# A minibinder on the strands, loop and helix of a bacterial phosphoesterase

The surface that the binder covers on this bacterial phosphoesterase has three parts: an exposed strand edge, a loop bearing a phenylalanine, and a short helix beside a tryptophan. All structures and binding outcomes described here come from computation, and none has been measured.

Target sequence: MKLGVLADSHDHLDRLRRAVEAVRAREVTALIHAGDFVSPFSIPLLGEAGTPVFGVCGNNDGERVGLKARFAEIGGQLWEHPLDVEIQGRRLLVLHEPFGLDGLVAAGTWSAIVYGHTHQVDYRLGSTVVLNPGEVCGWVTGRPTAAVLDLETGEAEILDLS

Starting binder, 85 residues: LRLYGNGPMSPETREELAELAEELIEAVEDGDYDEAEDILEEILDIIKEDGFNANSYYLVHKILYEISEEAYRFLNEHSARALRR

Structure prediction before any mutation:
């Protein structure tokens, strides 16, 4: 079970398209976006993955009604709070701001926790994998990235979109 | 796909956690750390009542982060310790 994992695309539509193409080329079976899409106009690009699409809202996502409508149009799901889901026996938590992250890891409840917000790649292998895919937009760090997470093994690949 | 602990909190639970968050802020800022630990235990008990509720946990941390950095650090550090055991 390979997941495409994106965050912090911030309306950089060309890099978002590249990110979706890159994870699709890895034959991912679902797409996760950990927030900060910004405008609803970015959502149709997520649909080009051709997989189920799941998202959580970030702190810069103010057009909530429009975002939800666009997610519905592509058959995806958008949550305004953390998403806690089981996929083929593996429990995944998705959040934008990493509030209380150390306690979430310590709880030992999840196979993986995906987050965004910081724009920094963070990959920690353990009984609970922690993954921030970095920023699709690349504006904060100069390094636009996406990730592929194998939820069965906990292995992740960071994809440089430069 | 199965959803876990993701449901919206009942209004009663949300109100109870908000009151406990205010009490925690006051205890930490007054230096009443024994009281703060008791309040933290109550918060965690509510969060764990029907399985670990990530949304309730996240909400309390977010509220404290926005209102009191000192209380947020207390909750964050002690929650990690409490949940490890």

The binder's N-terminal segment runs along target D84 to E86, pairing backbone with backbone. Its third helix lies against the target loop around F99, while binder F52 and the fourth helix meet target D102 to W110. Edits always refer to the binder, and each trial is compared with the baseline, the best design so far.

## The strand edge and the helical flank

Trial 1 makes L1R+L3E+F52Y, and the modelled interface deteriorates sharply. In the baseline, binder L1 rests on target F54, V85 and I87, L3 on target W79 and V85, and F52 on target L104, A107 and W110. The variant cannot be placed reliably, so its contacts are unknown. Charges on a hydrophobic patch are a plausible cause, though the tyrosine may contribute.

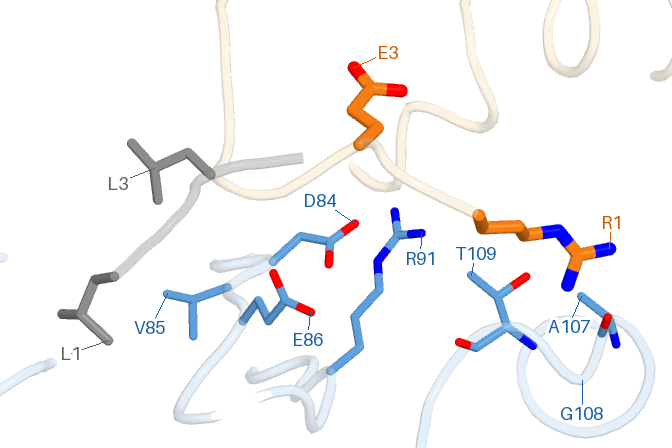
L1R and L3E laid onto the earlier pose near target V85, E86 and R91, with old side chains gray, new ones orange and target residues blue. Dashes in these pictures mark polar contacts in a single prediction; the discussion ignores those that don't recur across predictions.

In trial 2, F52Q+A80L, predicted binding is greatly reduced. Binder Q52 keeps none of the phenylalanine's contacts, whereas L80 still meets target D102 as alanine does. This points to the loss of the nonpolar ring, although neither edit is tested alone.

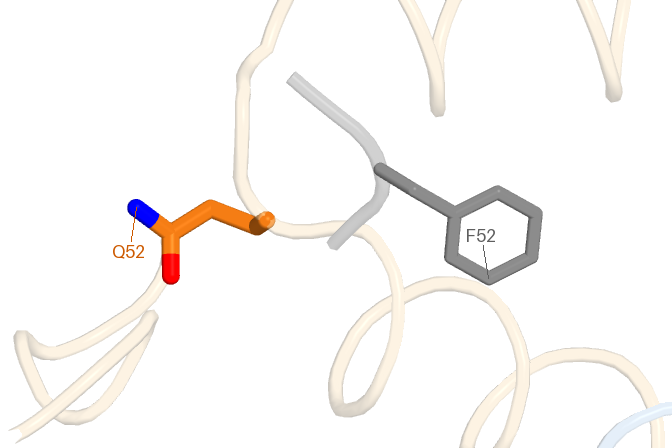
F52Q, with the earlier binder laid onto the new pose.

Trial 3, L1M+Y57K+L83F, is far inferior by the score. Baseline Y57 lies over target G100, G103 and L104 and hydrogen-bonds to the G100 backbone, while binder L83 sits on target G103, A106 and A107. Again no dependable pose emerges. Lysine may cover this flat surface poorly and phenylalanine may crowd it, but their effects cannot be separated from that of methionine.

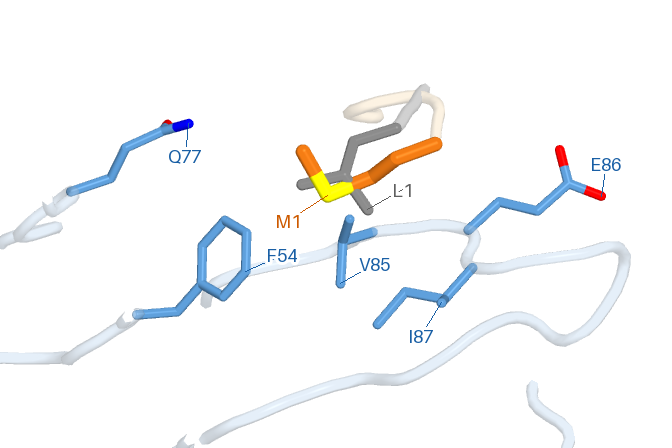
L1M beside target F54, V85 and I87.

With N6G+H78E in trial 4, the modelled interface improves. Binder G6 gives up the asparagine's hydrogen bond to the target D84 backbone, and L1 loses target V85. Position 78, in the fourth helix, has no lasting contact before or after. The contacts do not explain the gain, though glycine might let the loop settle more easily. Both edits enter the baseline.

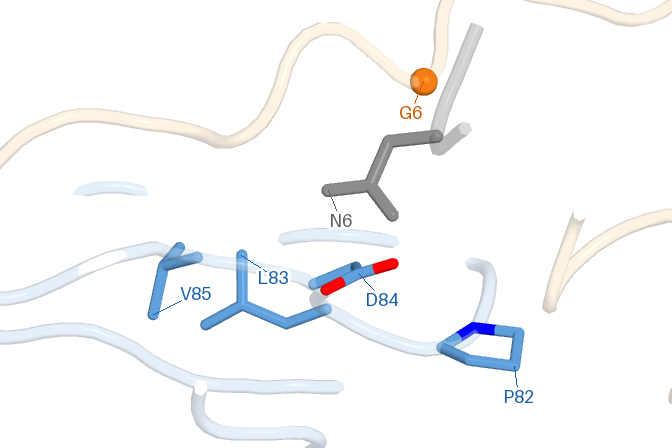
N6G near target P82 to V85.

Trial 5 brings F52L+L83I and a large reduction in predicted binding. Binder L52 reaches only target W110, leaving L104 and A107, while I83 keeps the leucine's partners. The smaller side chain at 52 may span too little of the patch, though β-branched isoleucine could also strain the binder's helix.

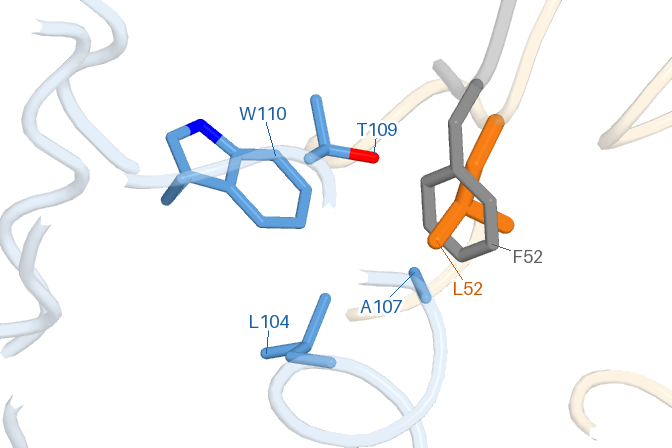
F52L among target L104, A107, T109 and W110.

## Around target H81

Trial 6, K48R+N55D, leaves predicted binding essentially unchanged. Baseline N55, in the third helix, only grazes target H81 and P82, whereas D55 lies against H81 and hydrogen-bonds to it. Position 48, in the second helix, stays clear of the target. An exposed hydrogen bond may bring little because it replaces bonds to water. The baseline is retained.

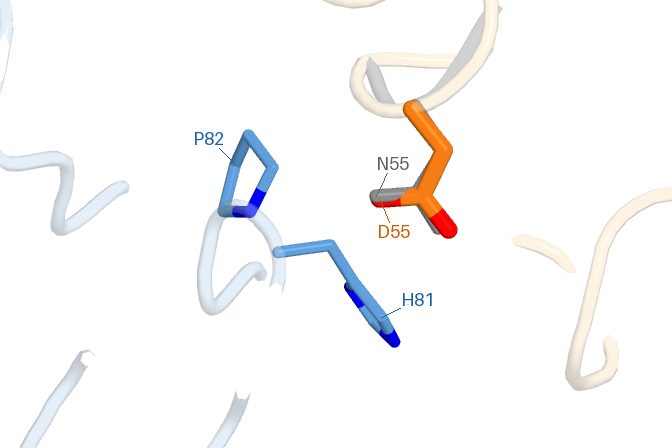
N55D beside target H81 and P82.

Trial 7 combines N55D+L59F and is about level by the score. Binder D55 again touches target H81, now without the hydrogen bond, and binder P8 also reaches that histidine. Neither leucine nor phenylalanine at 59 engages the target, and the edits are not kept.

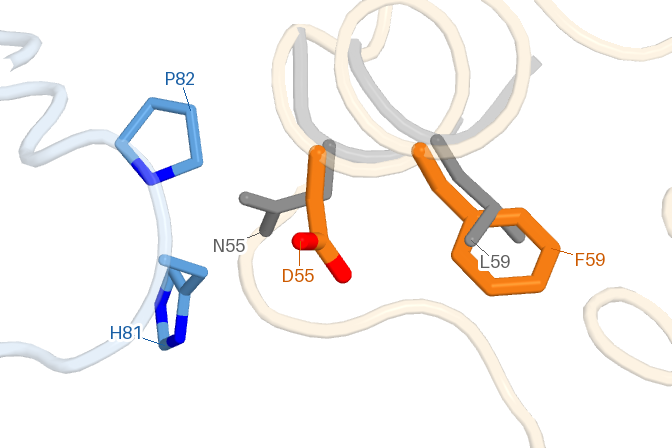
N55D and L59F, with target H81 and P82.

For I47V+N55D+L75F in trial 8, predicted binding is improved. Binder D55 rests on target H81, while positions 47 and 75 remain away from the target. Binder L3 moves from target W79 to F54 and A54 gains target L93, but Y4 and Y57 lose hydrogen bonds to the backbones of target D84 and G100, respectively. Since N55D brings no gain in its earlier pairings, the other edits may matter, perhaps by adjusting how the binder's helices pack. All three are carried forward.

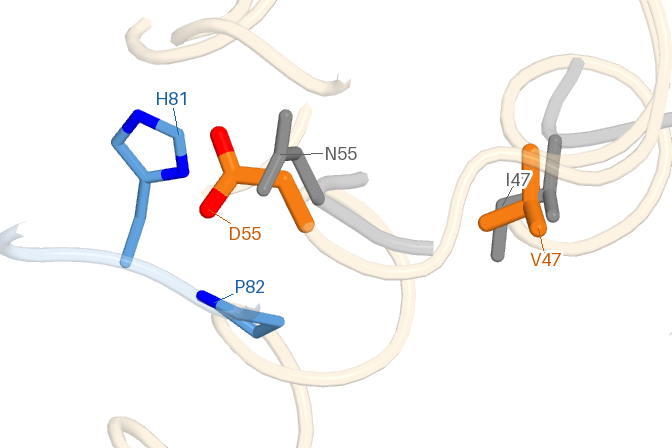
N55D and I47V, with target H81 and P82.

## The binder's loops and the start of its third helix

Trial 9, G6Y+A54Y+N76Q, makes the modelled interface deteriorate markedly. Binder Y6 adds packing and a hydrogen bond to target D84, and Q76 loses a faint contact with target G100. Where binder A54 fits against target L93 and W110, tyrosine instead meets P82, L95 and L104, and binder Y58 loses P82. The larger ring may displace its neighbours, though no variant isolates it.

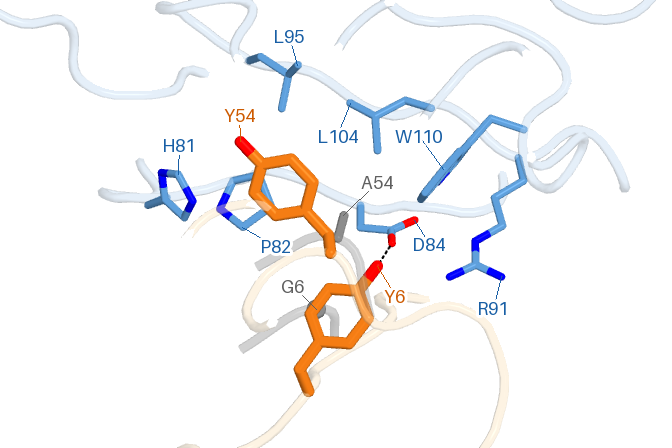
A54Y and G6Y near target P82, D84, L95, L104 and W110.

Predicted binding is reduced by G6S+K62S+N76T in trial 10. Binder S62 still touches target F99, but offers less nonpolar surface than the lysine's long chain. Positions 6 and 76 lose marginal contacts with target D84 and G100, and binder Y4 leaves target V85. These small losses may add up.

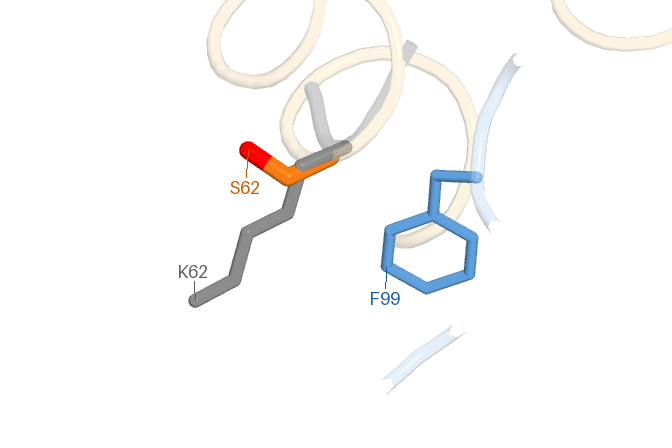
K62S beside target F99.

Trial 11, G6N+F52W+D55E, is inferior by the score. Binder W52 adds target L104 to the phenylalanine's current partners, A107 and W110. The longer E55 moves from target H81 to P82, and N6 does not recover its original hydrogen bond. Wider coverage at 52 does not rescue this combination, and undoing N6G may account for part of the loss.

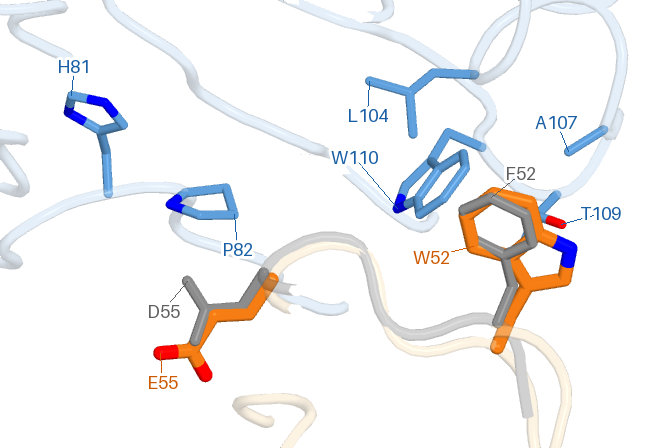
F52W and D55E, with target H81, P82, L104, A107 and W110.

## The F99 loop and the neighbouring strand

Under Y4I+Y58H+H61Y in trial 12, the modelled interface deteriorates severely. Baseline Y4 lies on target V85, E86 and R91, but isoleucine only skims the strand. Baseline Y58 contacts target P82, L95, E97 and F99 and hydrogen-bonds to both backbone and side chain of E97. Histidine keeps only P82, F99 and the backbone bond. Binder Y61 meets target F99 and G100 as H61 does, so lost coverage at 4 and 58 is the likelier explanation.

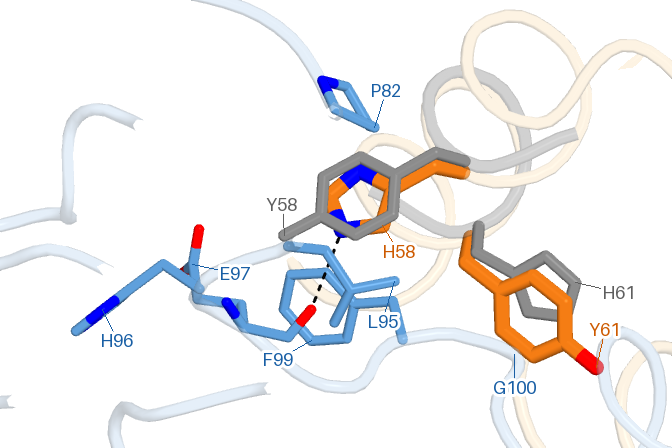
Y58H and H61Y against target P82, L95, E97, F99 and G100.

Trial 13 introduces R2K+Y58W+L83K, and predicted binding is much reduced. Binder K2 preserves the backbone pairing with target E86. Binder W58 retains target P82, F99 and the E97 backbone bond, but loses L95 and the other E97 contacts. Binder K83 shifts from target G103 and A106 to A107, plausibly because a charged chain suits that nonpolar helix face poorly.

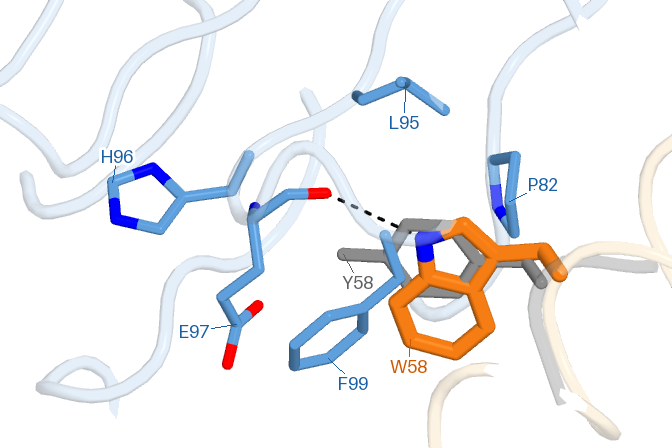
Y58W among target P82, L95, E97 and F99.

Trial 14, P8Y+K62M+Y65I, leaves the modelled interface about as good as before. Binder M62 and I65 both maintain contact with target F99, suggesting that this ring accepts various nonpolar surfaces. Binder Y8 loses the proline's contact with target H81. The baseline stands.

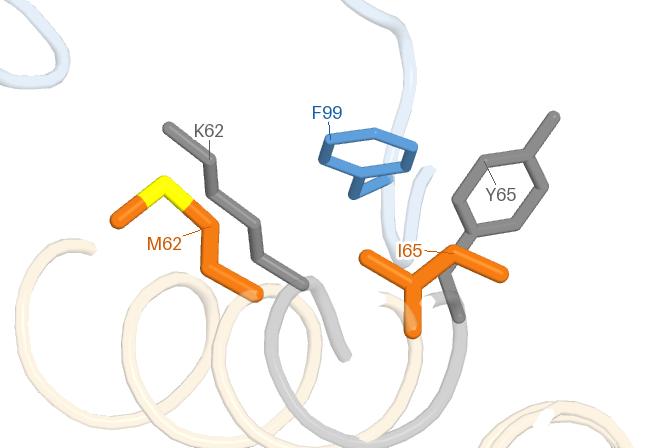
K62M and Y65I around target F99.

In trial 15, L3A+Y58W, predicted binding is effectively unchanged. Binder A3 touches target W79 in place of F54 and V85, while Y4 gains hydrogen bonds to target D84 and E86. Binder W58 keeps target P82, E97, F99 and the backbone bond, without L95 or the side-chain bond. Tryptophan can therefore be tolerated, which points to L83K or R2K in trial 13, unless L3A compensates here. Neither edit is kept.

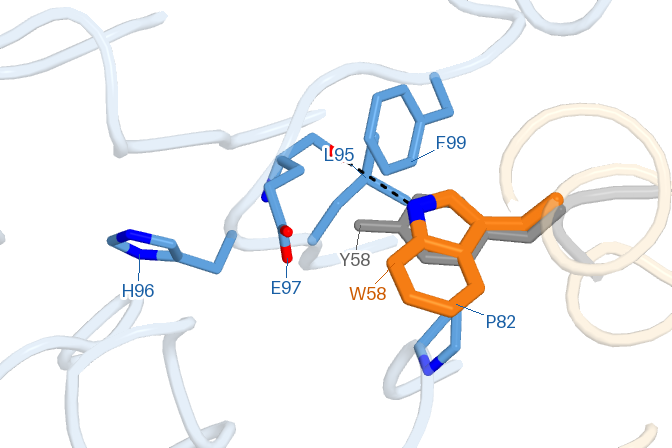
Y58W with target P82, L95, H96, E97 and F99.

## The assembled interface

The best design comes from trial 8 and carries N6G+I47V+N55D+L75F+H78E. It is superior to the start by the score, and its interface is predicted with confidence. Of the edited residues, only D55 holds a steady contact with the target.

Final binder: LRLYGGGPMSPETREELAELAEELIEAVEDGDYDEAEDILEEILDIVKEDGFNADSYYLVHKILYEISEEAYRFFNEESARALRR

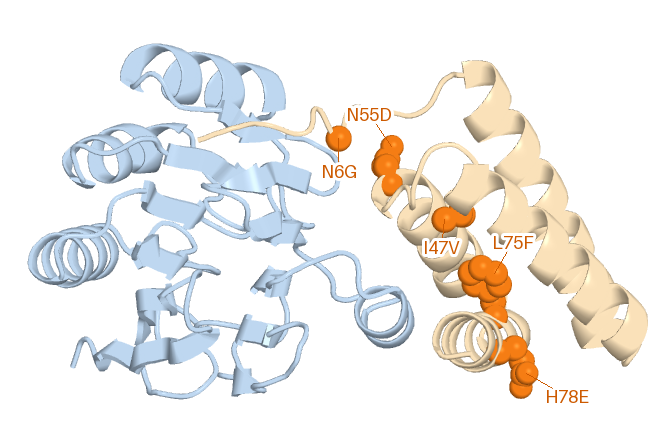
The whole final complex, with the target pale blue, the binder pale orange and side chains that differ from the start as orange spheres.

## What the target asks of a binder

Because every trial combines edits, these preferences are inferences. Along the target's strand edge, the predictions favor backbone pairing through binder position 2, uncharged nonpolar residues at 1 and 3, tyrosine at 4 and glycine at 6. On the helical flank they favor phenylalanine at 52, a small alanine at 54, tyrosine at 57 and leucine at 83. Every variant that alters one of those four fares worse.

At the target's F99 loop, they favor a large aromatic at binder 58 that can hydrogen-bond to the E97 backbone, histidine at 61, and side chains with ample nonpolar surface at 62 and 65. Aspartate at 55 is compatible with target H81. The things to avoid are charges on the nonpolar patches, bulk at 54, smaller side chains at 4, 52 and 58, and the assumption that an extra contact will improve predicted binding.